Q: What surface of the target does the binder cover?

A: Mainly a stretch of beta strands and adjoining loops near the N-terminus of an NHL repeat-containing protein from Rotaria magnacalcarata. All structures and binding outcomes here are computed, not measured.

Q: The target sequence is: MDERRYLYVSDYVKHEVRRYQLGEKNGTLVAGGNGQGDELNQLNYPAYLFVDRDHSVYVSDWNNHCVMKWVEDAKEGIVVAGGQGHGNALTQLNSPLGLFVDTLGALYVADQGNQRVMRWTQGAKQGTVIVGGNEIGSGENQFNFPIGLSFDRHGNIYVVDHSNHRVQRFSIEKDL

The starting 68-residue minibinder is: MNTIYFPAGSDQIAFVYLDEDGKQFGATISKEEFPEEIKDQIWEFSVEDDELILKNEKKTIRLKLTEI

Predicted complex (target, then binder):
Amino acid sequence: MDERRYLYVSDYVKHEVRRYQLGEKNGTLVAGGNGQGDELNQLNYPAYLFVDRDHSVYVSDWNNHCVMKWVEDAKEGIVVAGGQGHGNALTQLNSPLGLFVDTLGALYVADQGNQRVMRWTQGAKQGTVIVGGNEIGSGENQFNFPIGLSFDRHGNIYVVDHSNHRVQRFSIEKDL
Amino acid sequence: MNTIYFPAGSDQIAFVYLDEDGKQFGATISKEEFPEEIKDQIWEFSVEDDELILKNEKKTIRLKLTEI
């Protein structure tokens, strides 16, 4: 068990993610760092992060409209959601932000530009809409600028619905 | 030393903190909360209790860490 404390920081301007071991002065490059762009070793305005148990870093690659996974020590990332241009098809994302990966490896992403939360199971070629996707608005199944995601231990998803000034809670089915 | 930059198109910057037990916590900074004079500057950082603390010679910023 690794008993160290880490801080992961998405450096939007440098188009990289660095990990810092607390108590030490220097960070380590863990994603991007090869200039701004859409190549697999690059990022384009990386926004949100999630770190899995194997220390892989998932990054919402905001201006590439995809989510990237960088395995620890990898020299390039893997596209795990989106990456088919920005848009609202189930294969696409638009300006993705908040992320979460569950213990089964399913990725949840706040697809901010489409006002929806999507789930992408491992290896899936497209996602499914979990909540939202019912146009921008303040209704119970609508969002206005959804930015953050979190889950509780009971499987409820919490969405920070920024421009409606609220956090919404949804129960999701475990087998879907 | 690390530089924190706030995205022009995204109103959020995110941090992920992993504690010694492997629990994961997030913090964000919005564009409205971050004055222009603190962009493109080098910040020292630390974690105390449930806060991520960013310091430079001029300012200290405290961000609440929320379990993910």

Binder L18, in the first strand, hydrogen-bonds backbone to backbone with target Y6 and rests against it. Is L18I a predicted improvement?

A: No, it's on par, so the starting design stays. Isoleucine keeps the backbone bond and contacts target Y8 and V51, apparently an even trade.

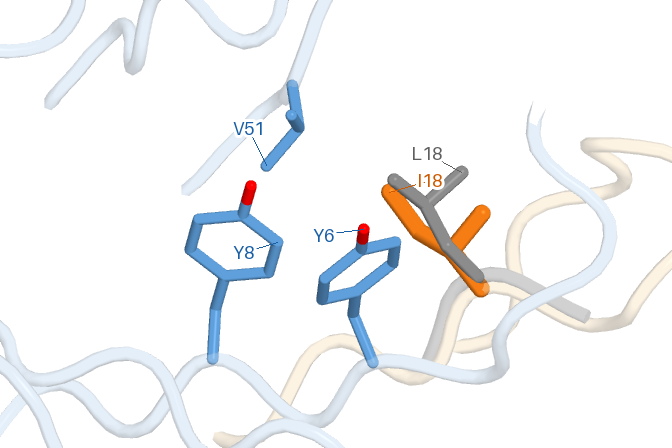
L18I beside target Y6, Y8 and V51, with the old side chain gray, the new one orange and target residues blue. Here and below, any dashes link polar atoms that lie close in one sampled model; the text goes by what most predictions agree on, which may be fewer bonds.

Q: Binder Q24 lies against target F50 and V51, hydrogen-bonding to the latter's backbone, while F45 covers target L7, Y20 and L22. Would Q24H/F45E be predicted to bind weaker or stronger?

A: Much weaker, most likely, and no reliable pose emerges. Putting a charge on a hydrophobic patch is a plausible cause, though losing the glutamine could also matter.

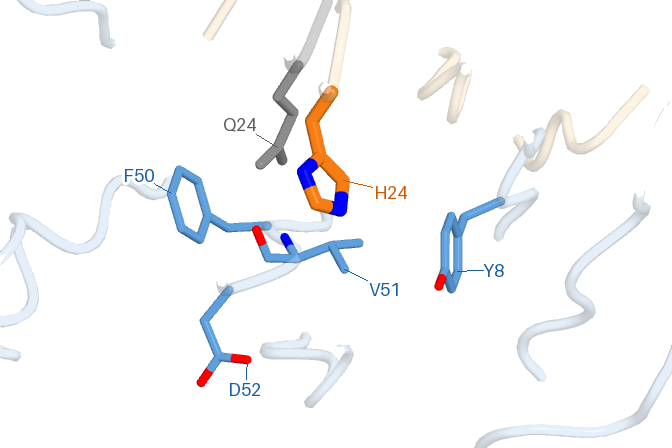
Q24H, laid onto the earlier design's pose, near target Y8, F50, V51 and D52.

Q: Binder Y5 has no stable target contact, and V47 touches target L22. How does predicted binding shift with Y5F/V47I?

A: It doesn't shift appreciably. F5 only grazes target K14 and I47 still meets L22, so these conservative changes seem to add little.

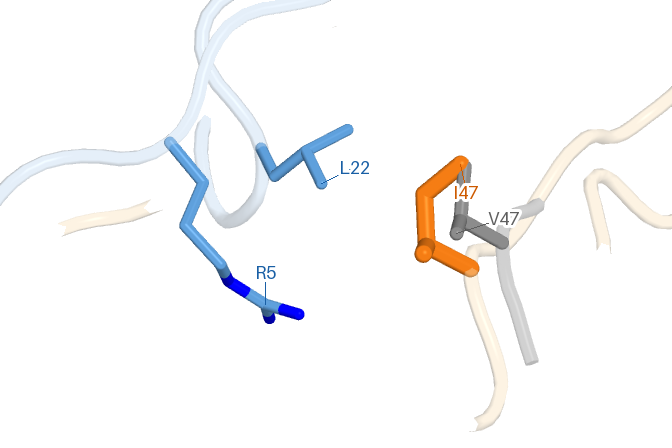
V47I beside target R5 and L22.

Q: Binder A14, in the first strand, grazes target S10, A47, Y48 and L49, and the terminal I68 sits against target F50 and F100. What would you expect A14H/I68V to do to binding?

A: Probably strengthen it, making this the best design so far. H14 pairs backbones with target S10, lies against Y48 and L49, and hydrogen-bonds to the L49 backbone. V68 keeps both phenylalanine contacts. Binder N2 and P7 also gain contacts, while T28 slips from target Y48. Histidine's mix of ring surface and polarity may explain the gain, but neither mutation is tested alone.

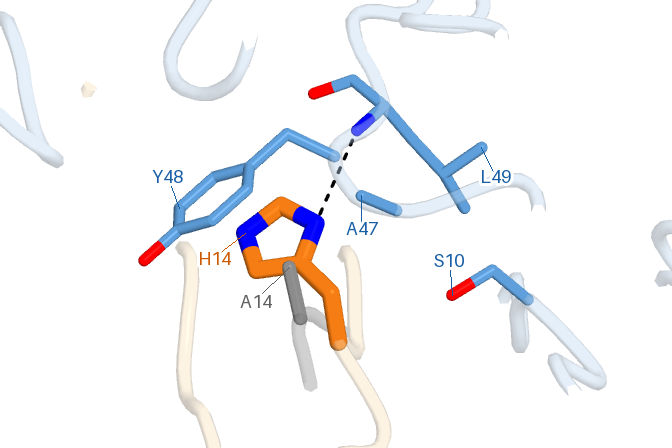
A14H beside target S10, A47, Y48 and L49.

Q: Binder Q12 brushes target Y12 and Y48, while V16 pairs backbones with target Y8 and touches L49. Would Q12I/V16W tighten or loosen the modelled grip?

A: Loosen it greatly, leaving no trustworthy pose. Tryptophan may be too bulky for the middle of the paired strand, although I12 could share the blame.

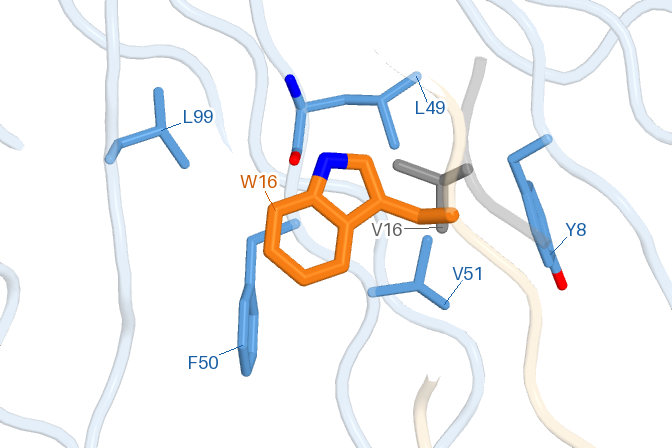
V16W near target Y8, L49, F50, V51 and L99.

Q: Binder I13 skims target V9 and S10. Y17 hydrogen-bonds to target R5 and leans on R5 and L22. Is I13W/Y17L a predicted improvement over the best design so far?

A: No, it's a large step backward. W13 meets target D11, which binder P7 loses, and L17 contacts target L7 and L22. Leucine cannot replace tyrosine's hydrogen bond, and tryptophan may displace the proline.

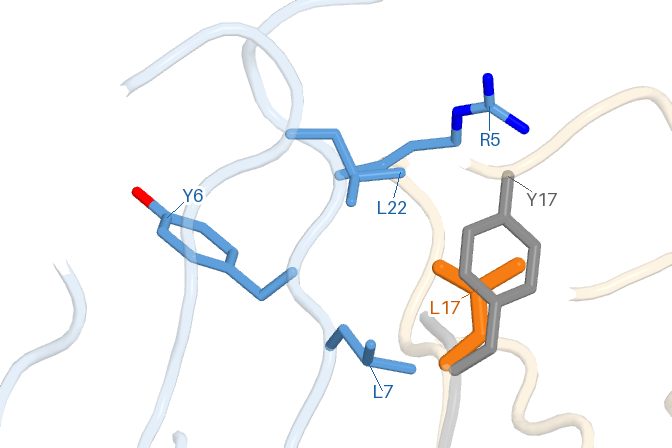
Y17L beside target R5, Y6, L7 and L22.

Q: Binder F15 covers target L7 and V9, and L18, still paired with target Y6, now touches Y8 and V51. Would F15K/L18M be predicted to bind weaker or stronger?

A: Far weaker, most likely, with no dependable pose. Lysine's charge probably suits those hydrophobic partners poorly, though methionine's share is unknown.

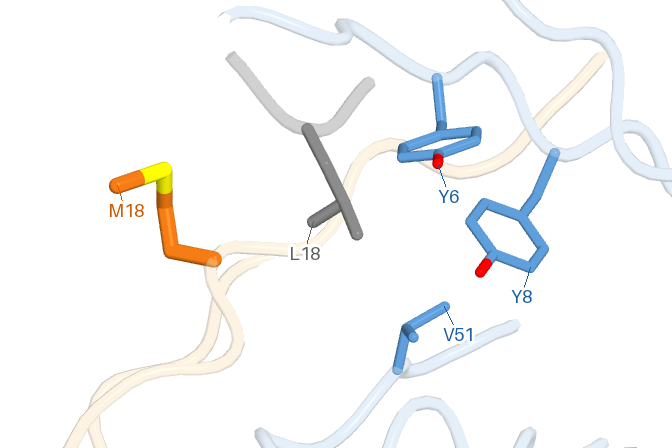
L18M, laid onto the earlier design's pose, near target Y6, Y8 and V51.

Q: Binder S10 grazes target V13, and H14 engages target S10, Y48 and L49. How does predicted binding shift with S10V/H14M?

A: It shifts downward. V10 brushes target Y12, and M14 keeps only the Y48 contact. Both hydrogen bonds at position 14 disappear, which fits a useful role for histidine without proving it.

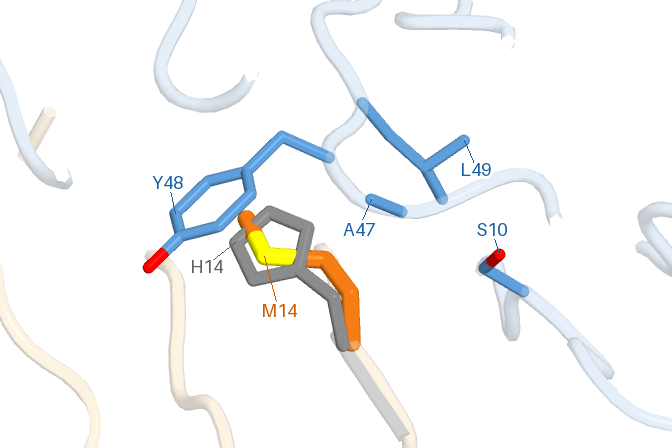
H14M beside target S10, A47, Y48 and L49.

Q: Binder I4 rests on target Y20, D19 skims target R4 and R5, and T28 skims target Y48. What would you expect from I4Y/D19N/T28V?

A: Probably weaker binding. The pose moves, Y4 and V28 find no lasting partners, and N19 remains peripheral. Binder N2 loses its hold on target L22, G23 and E24, suggesting that the N-terminal loop has come loose.

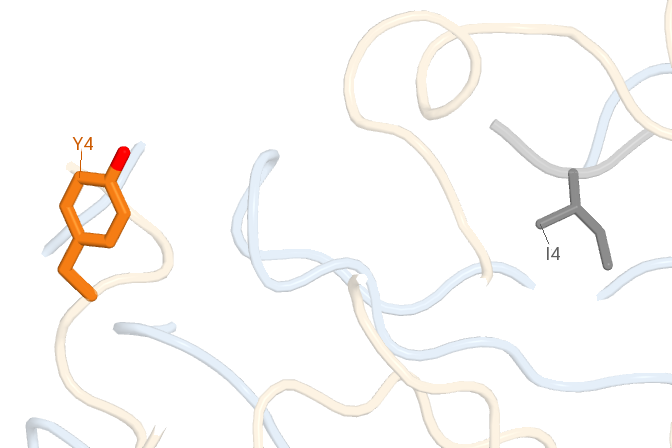
I4Y, with the old binder laid onto the new pose and no target residue close enough to draw.

Q: Binder Q12 sits in a loop, in light contact with target Y12 and Y48. Would Q12L alone tighten or loosen the modelled grip?

A: Tighten it, giving a new best design so far. L12 settles against target A47 and Y48, and binder V16 gains target V51. Leucine probably covers this nonpolar surface better than a polar amide does.

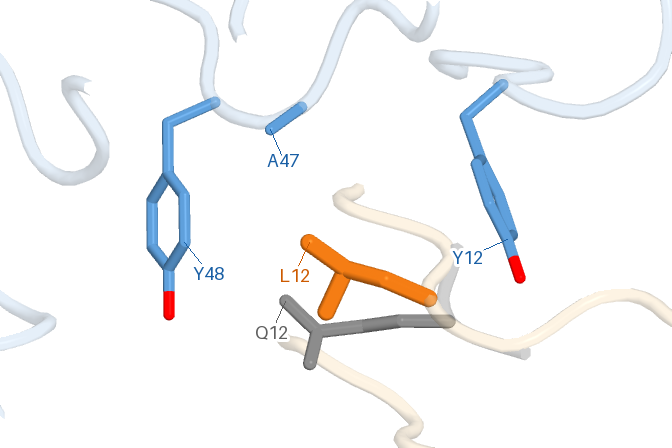
Q12L beside target Y12, A47 and Y48.

Q: Binder S10 grazes target V13, F15 covers target L7 and V9, and Q24 holds target F50 and V51. Is S10A/F15Y/Q24M a predicted improvement?

A: No, it's a major step backward, with no credible pose. Tyrosine brings a hydroxyl toward hydrophobic partners, and methionine cannot make glutamine's side-chain hydrogen bond. Either might be responsible, and A10 cannot be ruled out.

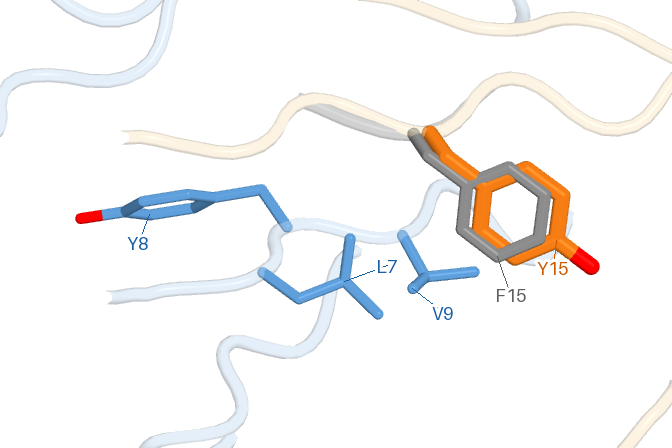
F15Y beside target L7, Y8 and V9.

Q: Binder S10 has that light contact with target V13, and G26, in the second strand, has no regular partner. Would S10T/G26Q be predicted to bind weaker or stronger?

A: Stronger, most likely, so both carry forward. T10 still grazes V13, Q26 just reaches target L149, and binder L12 loses target Y48. These contacts don't explain the gain, though replacing glycine may steady the strand.

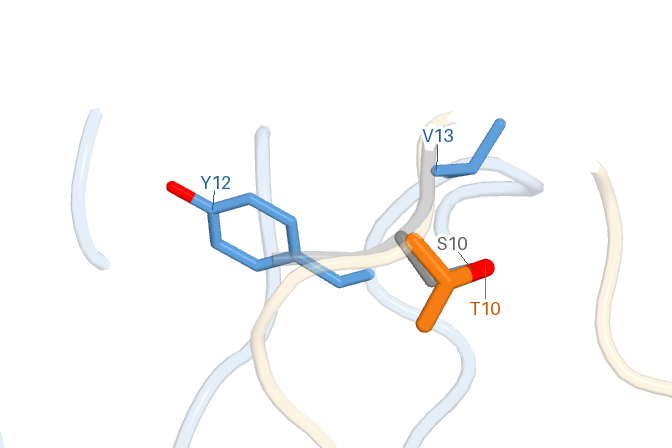
S10T beside target Y12 and V13.

Q: Binder L18 pairs with target Y6 and touches Y8 and V51, while S30 has no persistent contact. How does predicted binding shift with L18I/S30M?

A: It doesn't really shift, so neither is kept. I18 retains Y6 and Y8 but loses V51, and M30 skims target F145 and I147. Binder D11 gains target Y12, and binder E20 is no longer close to the like-charged target E3. These small changes may cancel.

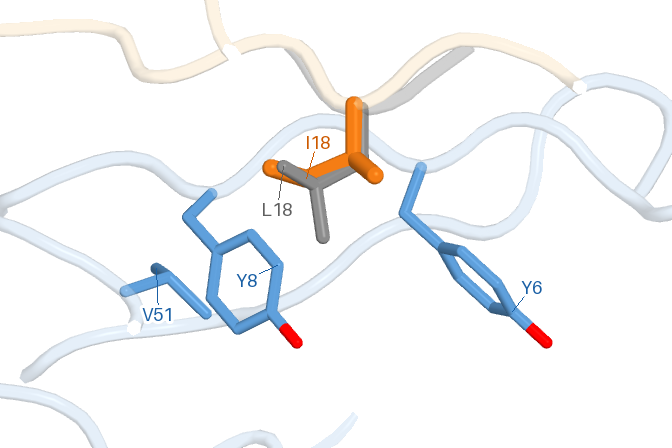
L18I beside target Y6, Y8 and V51.

Q: Binder L18 has those same partners, and the loop residues P35 and D40 have none. What would you expect L18V/P35D/D40G to do to binding?

A: Probably weaken it greatly. V18 keeps leucine's contacts, and D35 and G40 stay off the target, but binder N2 loses its hydrogen bonds to the backbone of target Q21, G23 and E24. The loop mutations may disturb the binder's shape, though the contacts don't identify a cause.

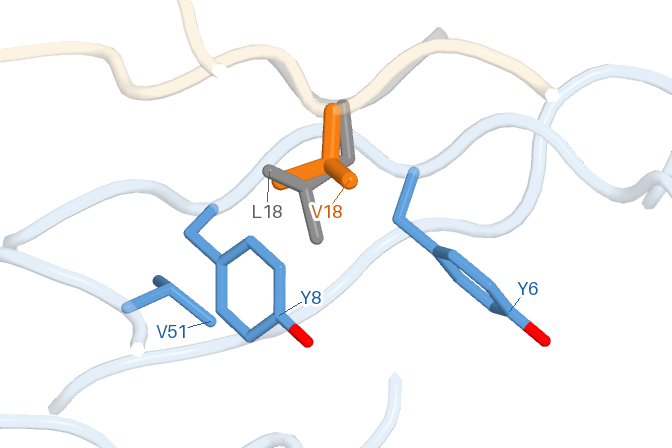
L18V beside target Y6, Y8 and V51.

Q: Binder I13 skims target V9 and S10. V47 touches target L22, and its backbone hydrogen-bonds to target R5. Would I13F/V47F tighten or loosen the modelled grip?

A: Loosen it sharply. F13 gains nothing and F47 loses both partners. Binder P7, F45 and L52 also lose target V13, L22 and L7, respectively. The larger rings may disrupt the packing around them.

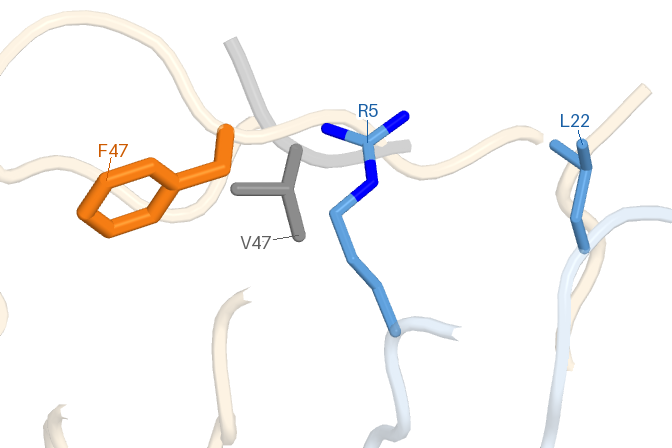
V47F near target R5 and L22.

Q: Binder L12 now contacts target Y12 and A47, E33 has no stable partner, and V47 meets target R5 and L22. Is L12F/E33D/V47I a predicted improvement?

A: Yes, an improvement, and the best design so far. F12 lies against A47 and Y48, D33 stays off the target, and I47 keeps L22 but not the R5 bond. Binder E20 leaves target E3, and V16 loses packing against target Y8. Since V47I showed no benefit alongside Y5F, the new aromatic ring is a plausible contributor.

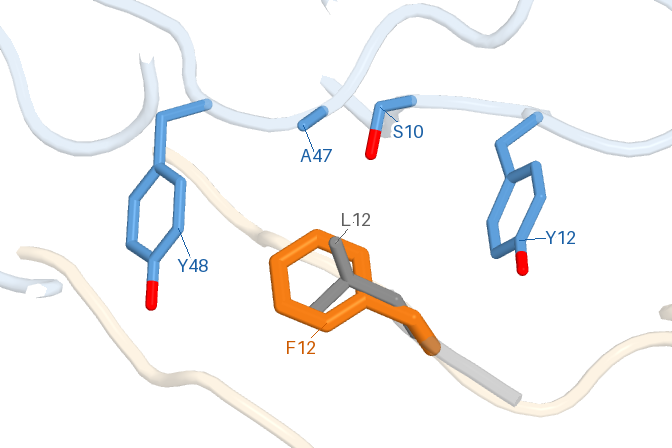
L12F beside target S10, Y12, A47 and Y48.

Q: Binder F12 covers target A47 and Y48, and L18 meets target Y6, Y8 and V51. Would F12L/L18I be predicted to bind weaker or stronger?

A: Weaker, most likely, so neither is kept. L12 has the same partners, I18 loses V51, and binder I4 loses target V9. L18I alone was neutral earlier, which suggests that phenylalanine's broader surface matters at position 12.

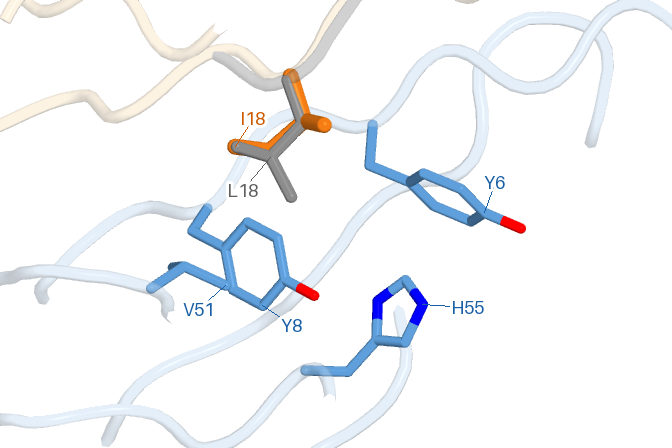
L18I beside target Y6, Y8, V51 and H55.

Q: Which design is best overall?

A: The one carrying S10T/Q12F/A14H/G26Q/E33D/V47I/I68V. It is predicted to bind far better than the start, with a confidently modelled interface.

Its sequence is: MNTIYFPAGTDFIHFVYLDEDGKQFQATISKEDFPEEIKDQIWEFSIEDDELILKNEKKTIRLKLTEV

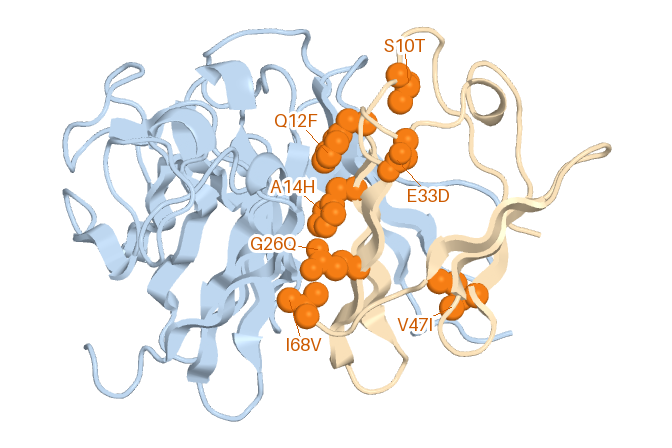
The whole final complex, with the target pale blue, the binder pale orange and side chains that differ from the start as orange spheres.

Q: What does this target want from a binder?

A: The predictions favor a strand whose positions 14, 16 and 18 pair backbones with target S10, Y8 and Y6. Histidine suits 14, compact valine suits 16, and leucine or isoleucine suits 18. Position 12 favors leucine, or probably better phenylalanine, against target A47 and Y48.

Hydrophobic side chains carry much of the rest: binder F15 and F45 around target L7, valine or isoleucine at 47 against target L22, and V68 against target F50 and F100. Binder N2, Y17 and Q24 supply hydrogen bonds to the target's Q21–E24 stretch, R5 and V51, respectively.

The predictions disfavor charges at binder positions 15 and 45, large rings at 13, 16 and 47, and changes that loosen the N-terminal loop. Those warnings come from combined mutations, so each is an inference.